Q: How can a small helical binder grip a surface where charged side chains and hydroxyl groups lie among hydrophobic patches? The target here is methylglyoxal synthase, and the binder is a 71-residue minibinder.

Target sequence: MAVKSVALVAHDNKKKELVDWVADNRTRFAPLKLYATGTTGRLLRDNLERNDIHCLLSGPLGGDQQIGAKIAEGEIDLLVFFWDPLEPQPHDPDIKALLRIAALWNIPVACNRATAEFILTSAYMTDDRHQPKKPDFSDYTGRSVSA

Starting binder sequence: QSIAERLRRIMEEVEEIILNLGTIAYNVLKQGNDSPEAKRIARSIYRIVRPLERILRRILRLYNRAARLEQ

Predicted starting complex, target first:
């Protein structure tokens, strides 16, 4: 399955790096549905001159929970989360919670620019035959789960 | 206007302040080309933003309590 939608998240000290990186790669992002939270969403709309960016709630109002839900619902195919390991802040989006959901639903994750660049330039970004395996919860629910 | 609706409007105003400060921090860094002085200013802005984020979450809790009271 080709990547159609990307969530873009950054801690405060990484927001400029993320926004600049996306803007530097605007042609690769042009066909993608973009989700972002709070300030990052506003900055991306302005810098890309795109009004179609899905600006989710700010972190204090639940923006990171919205991202997690969309990953679990199959609405986000790639998570780019530039987190700050050197200056953790209270109320920063919880990297562990988002990484756990992304791992569970087997979507690609980039936690820094280097990894994001490998993923963004991968042939798998546009290869409809590439279909990462999704979890099957039928054993937990006692019911069949259709794919 | 209900109490919950008035609290929601206050939440929106506080969130707008937070978003504007974040935008200023970005512009300071961009205009200053990530100089040490620009970084000091951006850090100072984030130090203002974080208490506002805590206040915003407290207002959200009040909004939820007010909404339940008015049911």
């Amino acid at each position: 399955m080709a990547v159609k939608s990307v969530a873009l998240v950054a801690h405060d000290n990484k927001k400029k790096e993320l926004v600049d990186w996306v803007a530097d790669n605007r042609t690769r992002f042009a066909p993608l549905k973009l989700y972002a939270t709070g300030t990052t969403g506003r900055l991306l709309r302005d810098n890309l001159e795109r009004n179609d960016i899905h600006c989710l709630l700010s972190g204090p109002l639940g923006g990171d929970q919205q991202i997690g839900a969309k990953i679990a619902e199959g609405e986000i195919d790639l998570l780019v989360f530039f987190w700050d390991p050197l200056e953790p802040q209270p109320h920063d989006p919880d990297i562990k919670a988002l990484l756990r959901i992304a791992a569970l639903w087997n979507i690609p994750v980039a936690c820094n620019r280097a990894t994001a660049e490998f993923i963004l330039t991968s042939a798998y970004m546009t290869d409809d035959r590439h279909q990462p395996k999704k979890p099957d919860f039928s054993d937990y629910t006692g019911r069949s789960v259709s794919a | 206007q209900s109490i919950a609706e008035r609290l929601r409007r206050i939440m929106e105003e506080v969130e707008e302040i937070i978003l504007n400060l974040g935008t200023i921090a970005y512009n300071v860094l961009k205009q200053g080309n990530d100089s040490p002085e620009a970084k000091r200013i951006a850090r100072s802005i984030y130090r203002i933003v974080r208490p506002l984020e805590r206040i915003l979450r407290r207002i959200l809790r009040l909004y939820n309590r007010a909404a339940r009271l008015e049911q």

A: It has to cover nonpolar surface while offering partners to the polar groups it shields from water. Every structure and outcome discussed here comes from computation rather than measurement.

Q: What does N20D, in the binder's first helix, do?

A: Predicted binding is essentially unchanged. Asparagine hydrogen-bonds to target R42, and aspartate turns that into a salt bridge. The attraction may be offset by the cost of stripping water from a charge. N20 stays.

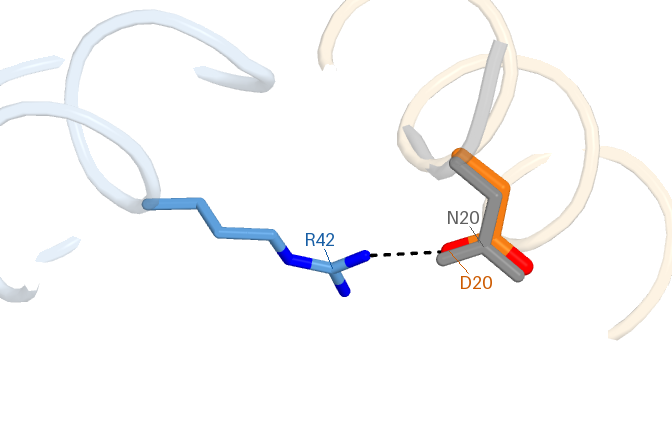
N20D beside target R42, with the old side chain gray, the new one orange and target residues blue. Throughout, dashed lines are the polar contacts of just the one model drawn; the discussion ignores those that don't recur across predictions.

Q: And R57S, in the second helix?

A: The calculation has no real preference. Arginine lies against target P60 and H91 and hydrogen-bonds to H91, whereas serine only grazes P60. Those arginine contacts apparently add little net benefit here. The starting design remains the best design so far.

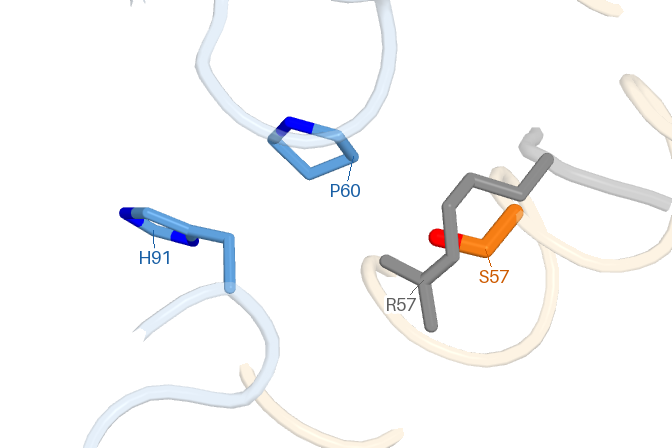
R57S with target P60 and H91.

Q: What about shortening an acid in the first helix with E15D?

A: This is predicted to improve binding. Glutamate touches target S58 and L61 and hydrogen-bonds to S58, including its backbone. Aspartate gives up the backbone bond but still bonds to S58 and touches L61. The shorter side chain may lose less freedom on binding. D15 is carried forward.

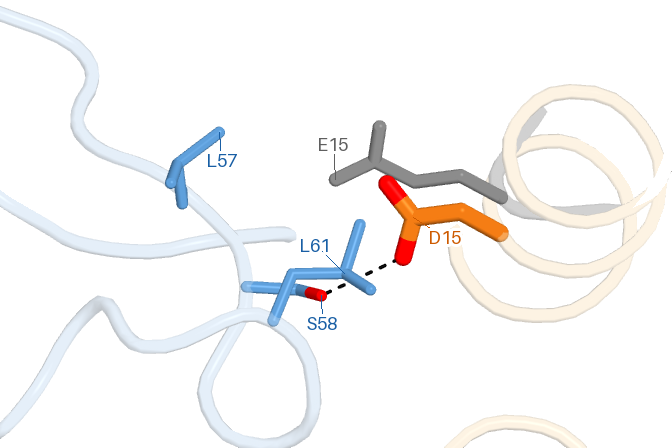
E15D with target L57, S58 and L61.

Q: How does a variant combining L19H, G22E, Y46N and L62I fare?

A: Predicted binding is improved, and all four edits are kept. In the first helix, L19 rests against target G38, T39 and R42; histidine stays against the latter two and hydrogen-bonds to both. G22 scarcely reaches target T39, while glutamate bonds to it and touches target K15.

In the second helix, asparagine retains Y46's contact with target D12 but trades a hydrogen bond to that backbone for one to target N13. Position 62 has no lasting contact either way. Elsewhere, binder R47 and R50 form salt bridges with target E87 and D12, respectively, although some other contacts lapse and binder D34 approaches the like-charged target D20. Better polar pairing may explain the gain, but no single edit can be credited.

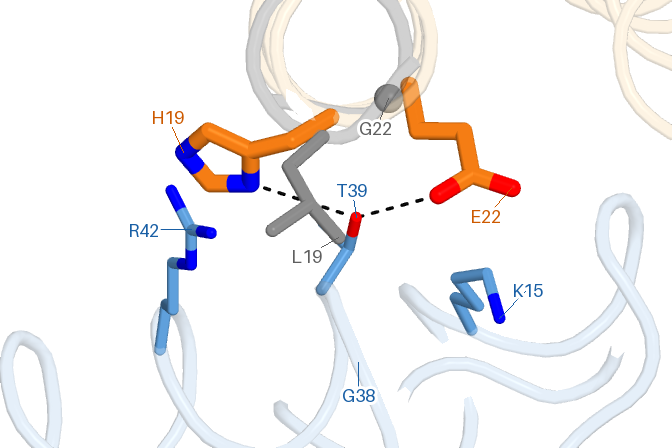
L19H and G22E with target K15, G38, T39 and R42.

Q: Does A4S, early in the first helix, matter?

A: It leaves predicted binding about the same. Neither alanine nor serine makes a sustained contact with the target, so the added hydroxyl has no evident partner there. A4 stays.

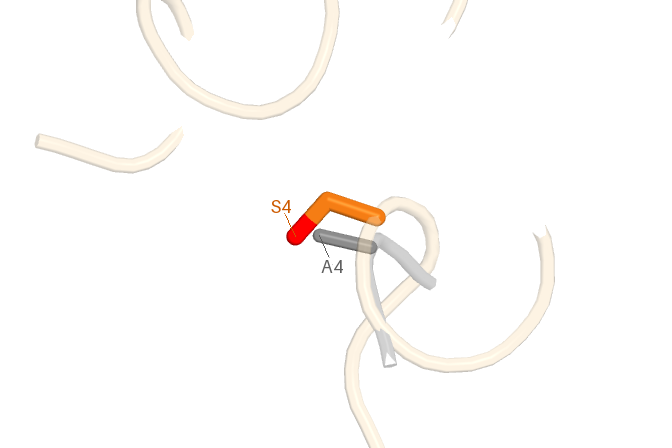
A4S, with no target residue close enough to be drawn.

Q: What happens with H19M?

A: Predicted binding is about level with the best design so far. Methionine loses histidine's hydrogen bonds to target T39 and R42 but fits against both, and against G38. Its flexible, nonpolar chain may make up in fit what it loses in polar bonding. H19 is retained.

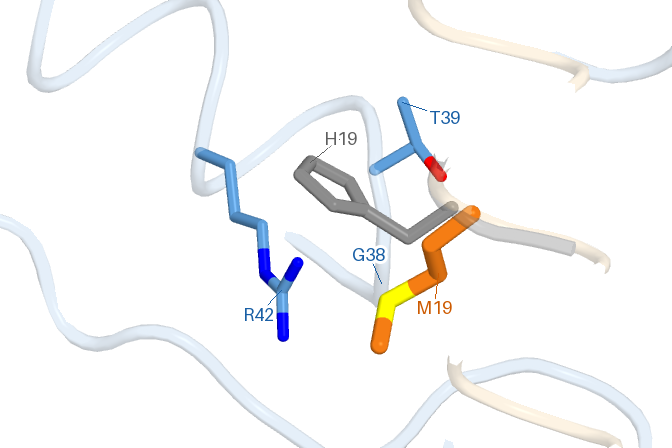
H19M with target G38, T39 and R42.

Q: What about the neighboring edits L56N and R57L?

A: Together they are predicted to weaken binding greatly. Binder L56 covers target P60 and L61, whereas asparagine hardly reaches P60. Leucine at 57 keeps arginine's contact with P60 and adds target H91. Uncovering the hydrophobic patch is a plausible cause, though the two edits are not separated.

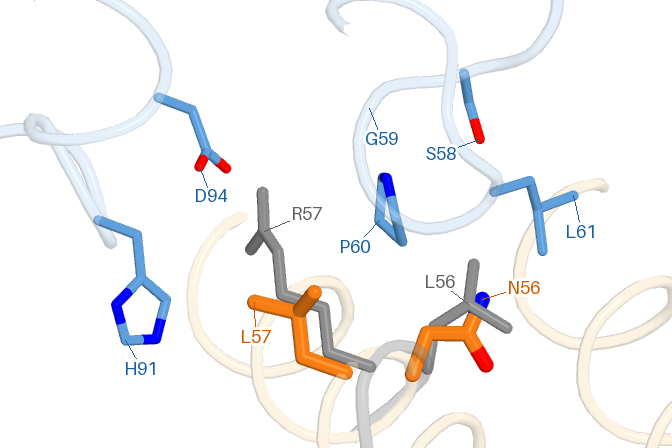
L56N and R57L with target residues including P60, L61 and H91.

Q: And exchanging one ring for another with Y26H?

A: Predicted binding is sharply reduced. From the first helix, tyrosine lies across target K16, V19 and L43 and hydrogen-bonds to N47. With histidine, no reliable bound arrangement emerges. The smaller, more polar ring probably cannot both cover that surface and reach N47.

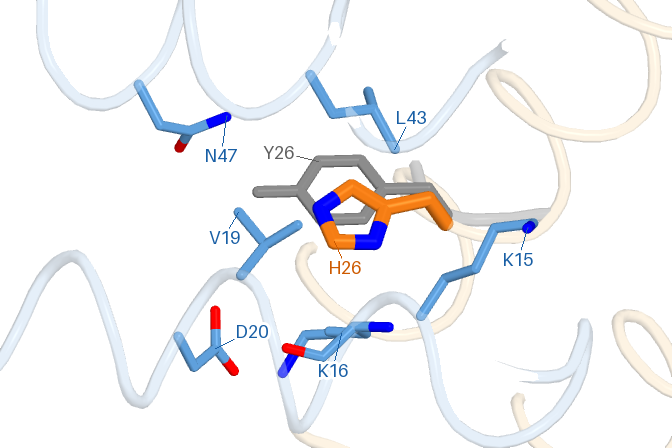
Y26H laid onto the earlier design's pose, with target residues including K16, V19, L43 and N47.

Q: How does R57Y do?

A: It is disfavored by the calculation. In the best design so far, arginine touches target P60; tyrosine also reaches P90 and H91 and hydrogen-bonds to target D94. These added contacts do not explain the loss, a reminder that touching more of the target need not help.

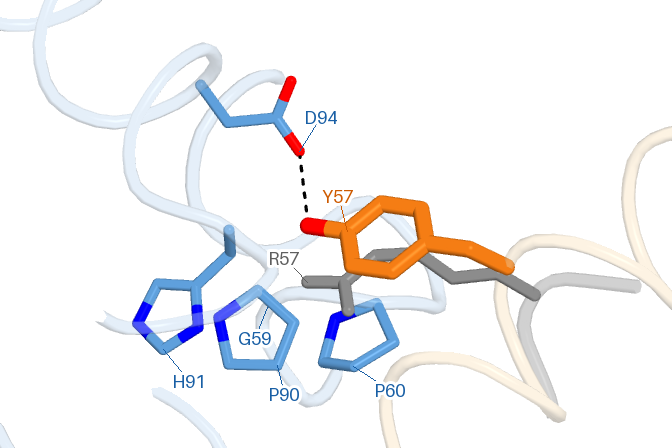
R57Y with target G59, P60, P90, H91 and D94.

Q: What comes of D15T, E16Q, L29I and K30D, all in the first helix?

A: They are predicted to impair binding severely, and the variant cannot be placed with confidence. Beforehand, binder D15 bonds to target S58, E16 pairs with target R42, L29 rests on target K16, and K30 skims target K16 and N47. Neutralizing the two acids could contribute, but the blame cannot be apportioned.

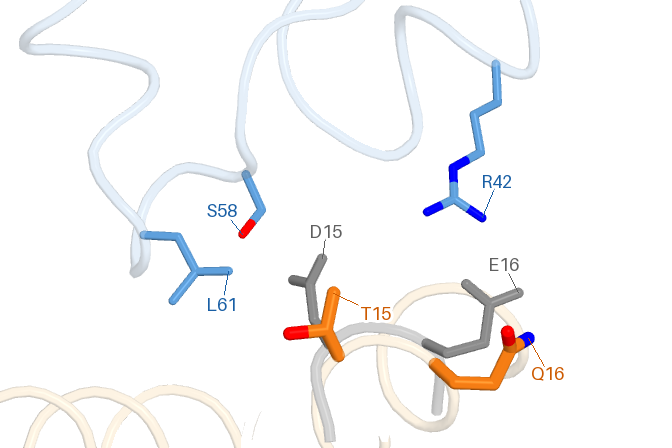
D15T and E16Q laid onto the earlier design's pose, with target R42, S58 and L61.

Q: What if D15E restores the original glutamate?

A: Predicted binding is reduced. Glutamate still hydrogen-bonds to target S58 but loses aspartate's contact with target L61. Since the charge is the same, this supports the inference that the shorter reach suits this spot. D15 stays.

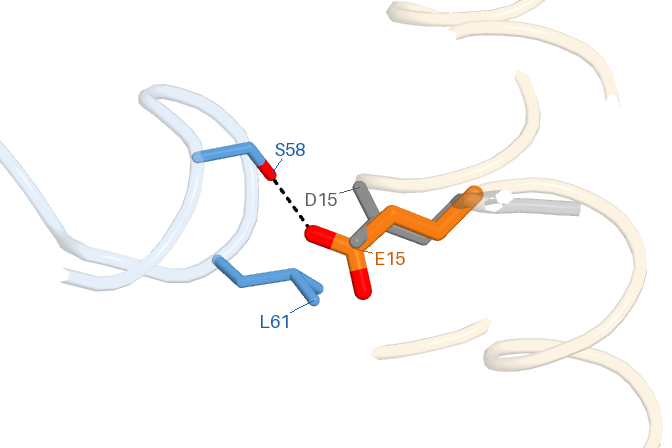
D15E with target S58 and L61.

Q: And a larger hydrophobic residue, with L56F?

A: The calculation strongly disfavors it. Phenylalanine contacts target P60 and L61 just as leucine does, but binder D15 loses touch with L61, and binder R57 with P60. The rigid ring may hold its neighbors away from the target, suggesting that shape matters alongside hydrophobicity.

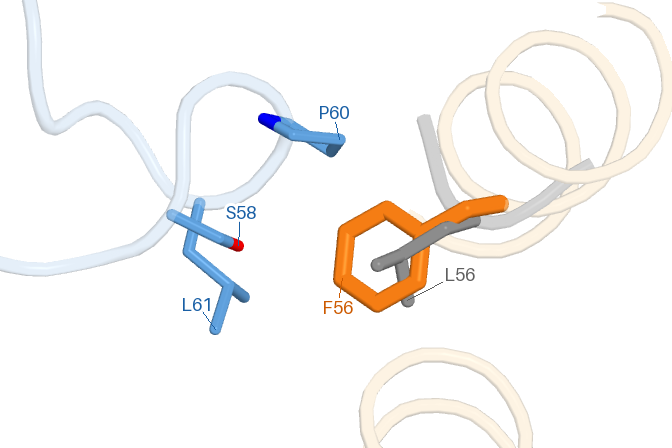
L56F with target S58, P60 and L61.

Q: What do H19Q, T23L, Y26L and R57V do together?

A: They are predicted to diminish binding greatly, leaving no dependable model of the complex. The edits replace binder H19, which bonds to target T39 and R42; T23, which brushes target T39 and L43; Y26, which spans target K16, V19, L43 and N47; and R57, which touches target P60. Losing tyrosine is a reasonable suspect given Y26H, though the others may contribute.

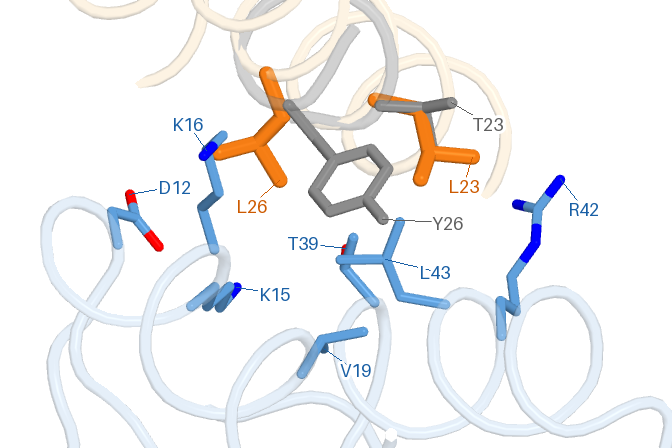
Y26L and T23L with target residues including K16, V19, T39 and L43.

Q: How about T23I with A66V?

A: This pair is predicted to strengthen binding and becomes the best design so far. Isoleucine, like threonine, only brushes target T39 and L43, and position 66 in the second helix has no persistent target contact before or after. Binder H19 gains contact with target G38, while binder E22 loses target K15. These small shifts do not clearly explain the gain, and either edit could be responsible.

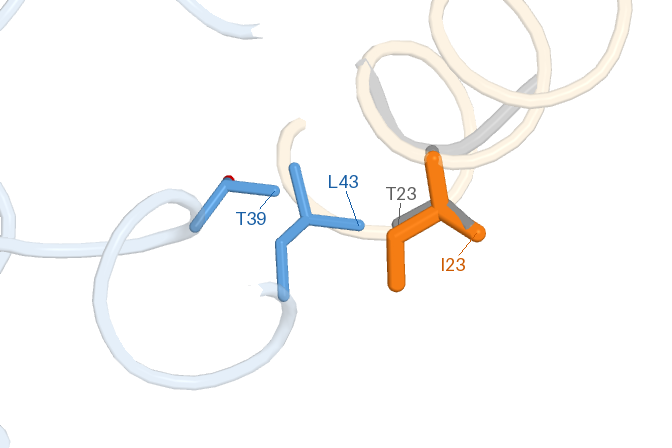
T23I with target T39 and L43.

Q: What is the result of D15H, H19W, E22Y and R50S?

A: Predicted binding is greatly reduced, and the binder's placement becomes uncertain. Before the edits, binder D15, H19 and E22 supply hydrogen bonds across target S58, T39 and R42, while binder R50 forms salt bridges with target D12 and E87. Bulkier rings may crowd the first helix's contact face, and serine cannot replace arginine's charge.

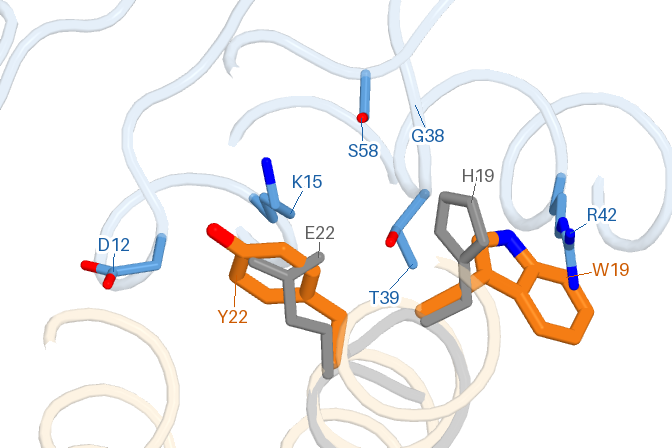
H19W and E22Y laid onto the earlier design's pose, with target residues including K15, G38, T39 and R42.

Q: And R50H with L56K, both in the second helix?

A: This variant is strongly disfavored, with no trustworthy bound structure. Histidine is shorter than arginine and mostly neutral, so it is probably a poor partner for target D12 and E87. Lysine brings a charge to where leucine covers target P60 and L61. Either change could account for the loss.

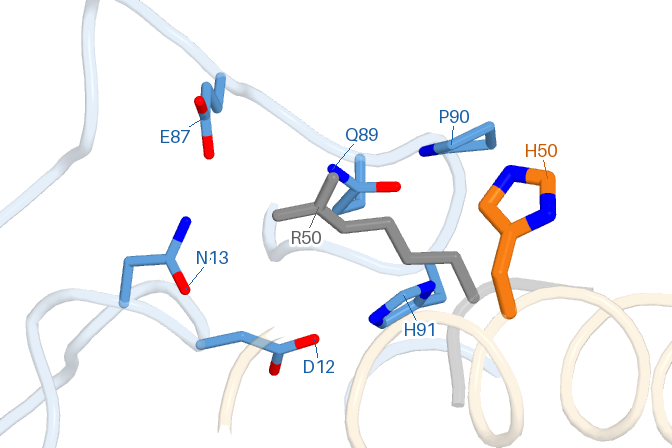
R50H with target residues including D12, N13 and E87.

Q: What follows from H19V, L29S, N46D and E53T?

A: The combination is predicted to weaken binding greatly. Valine touches target T39 and R42 without histidine's hydrogen bonds, and serine still meets target K16. Aspartate loses N46's contacts with target D12 and N13, perhaps through repulsion by D12, while threonine keeps only a trace of E53's contact with target P60. Binder R50 also loses its salt bridge to D12. New interactions, including a salt bridge from binder E22 to target K15, evidently do not compensate.

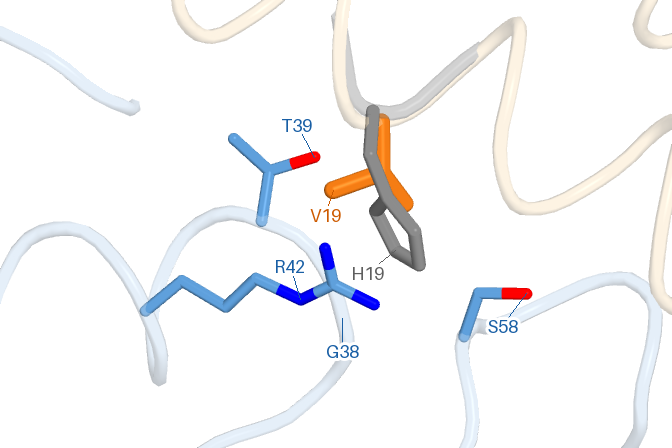
H19V with target G38, T39, R42 and S58.

Q: How does D15L with R43H compare?

A: Predicted binding is much reduced, and no convincing docked arrangement is found. Leucine's side chain cannot reproduce D15's hydrogen bond to target S58. Binder R43, in the second helix, only skirts target N13 and E87, so D15L seems the likelier cause, although it is not isolated.

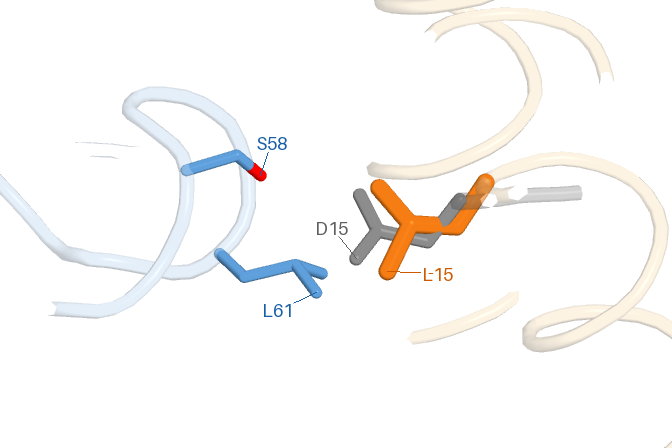
D15L with target S58 and L61.

Q: What about D15E and H19L, both returns to starting residues?

A: They are predicted to impair binding severely. Glutamate keeps contact with target S58 and L61 and regains the bond to the S58 backbone. Leucine sits against target G38, T39 and R42 but lacks histidine's hydrogen bonds. D15E alone is disfavored in an earlier design, and leucine may add to that. Since methionine is tolerated at 19, however, the missing bonds are unlikely to be the whole explanation.

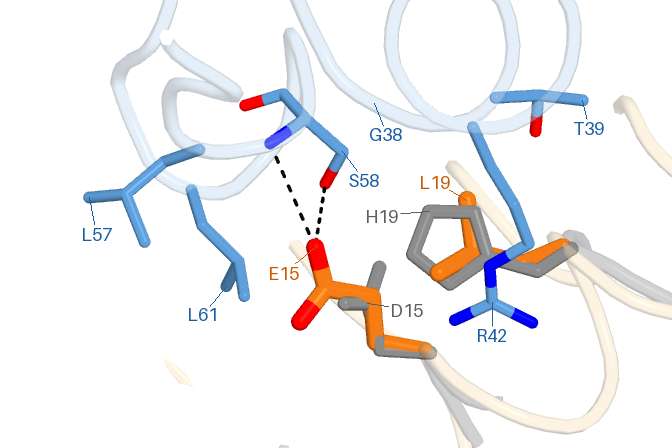
H19L and D15E with target residues including T39, R42, S58 and L61.

Q: Which design comes out best overall?

A: It is the one carrying E15D, L19H, G22E, T23I, Y46N, L62I and A66V. Its predicted binding is greatly improved over the start, and its interface is modelled with confidence.

Final binder sequence: QSIAERLRRIMEEVDEIIHNLEIIAYNVLKQGNDSPEAKRIARSINRIVRPLERILRRILRIYNRVARLEQ

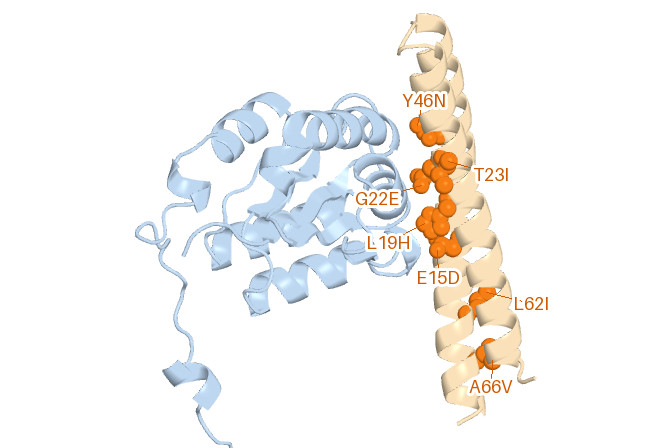
The whole final complex, with the target pale blue, the binder pale orange and side chains that differ from the start as orange spheres.

Q: What does this target want from a binder, then?

A: The clearest preferences in the predictions come from single edits. They favor a short acid at binder position 15, beside target S58 and L61; tyrosine at 26, covering target K16, V19 and L43 and bonding to N47; and leucine at 56, fitted to target P60 and L61. Position 19 accepts histidine or methionine against target T39 and R42.

With less direct support, they favor polar partners around these positions: binder E16 for target R42, E22 for target T39, N46 for target N13, and arginines at 47 and 50 for the target's acidic D12 and E87 region.

The predictions argue against lengthening the acid at 15, shrinking the ring at 26, or placing phenylalanine at 56 or tyrosine at 57. Combined edits also suggest avoiding a polar residue at 56 and the loss of charge at 15 or 50. Overall, they favor hydrophobic side chains sized to their patches, bordered by polar groups of matching charge and reach.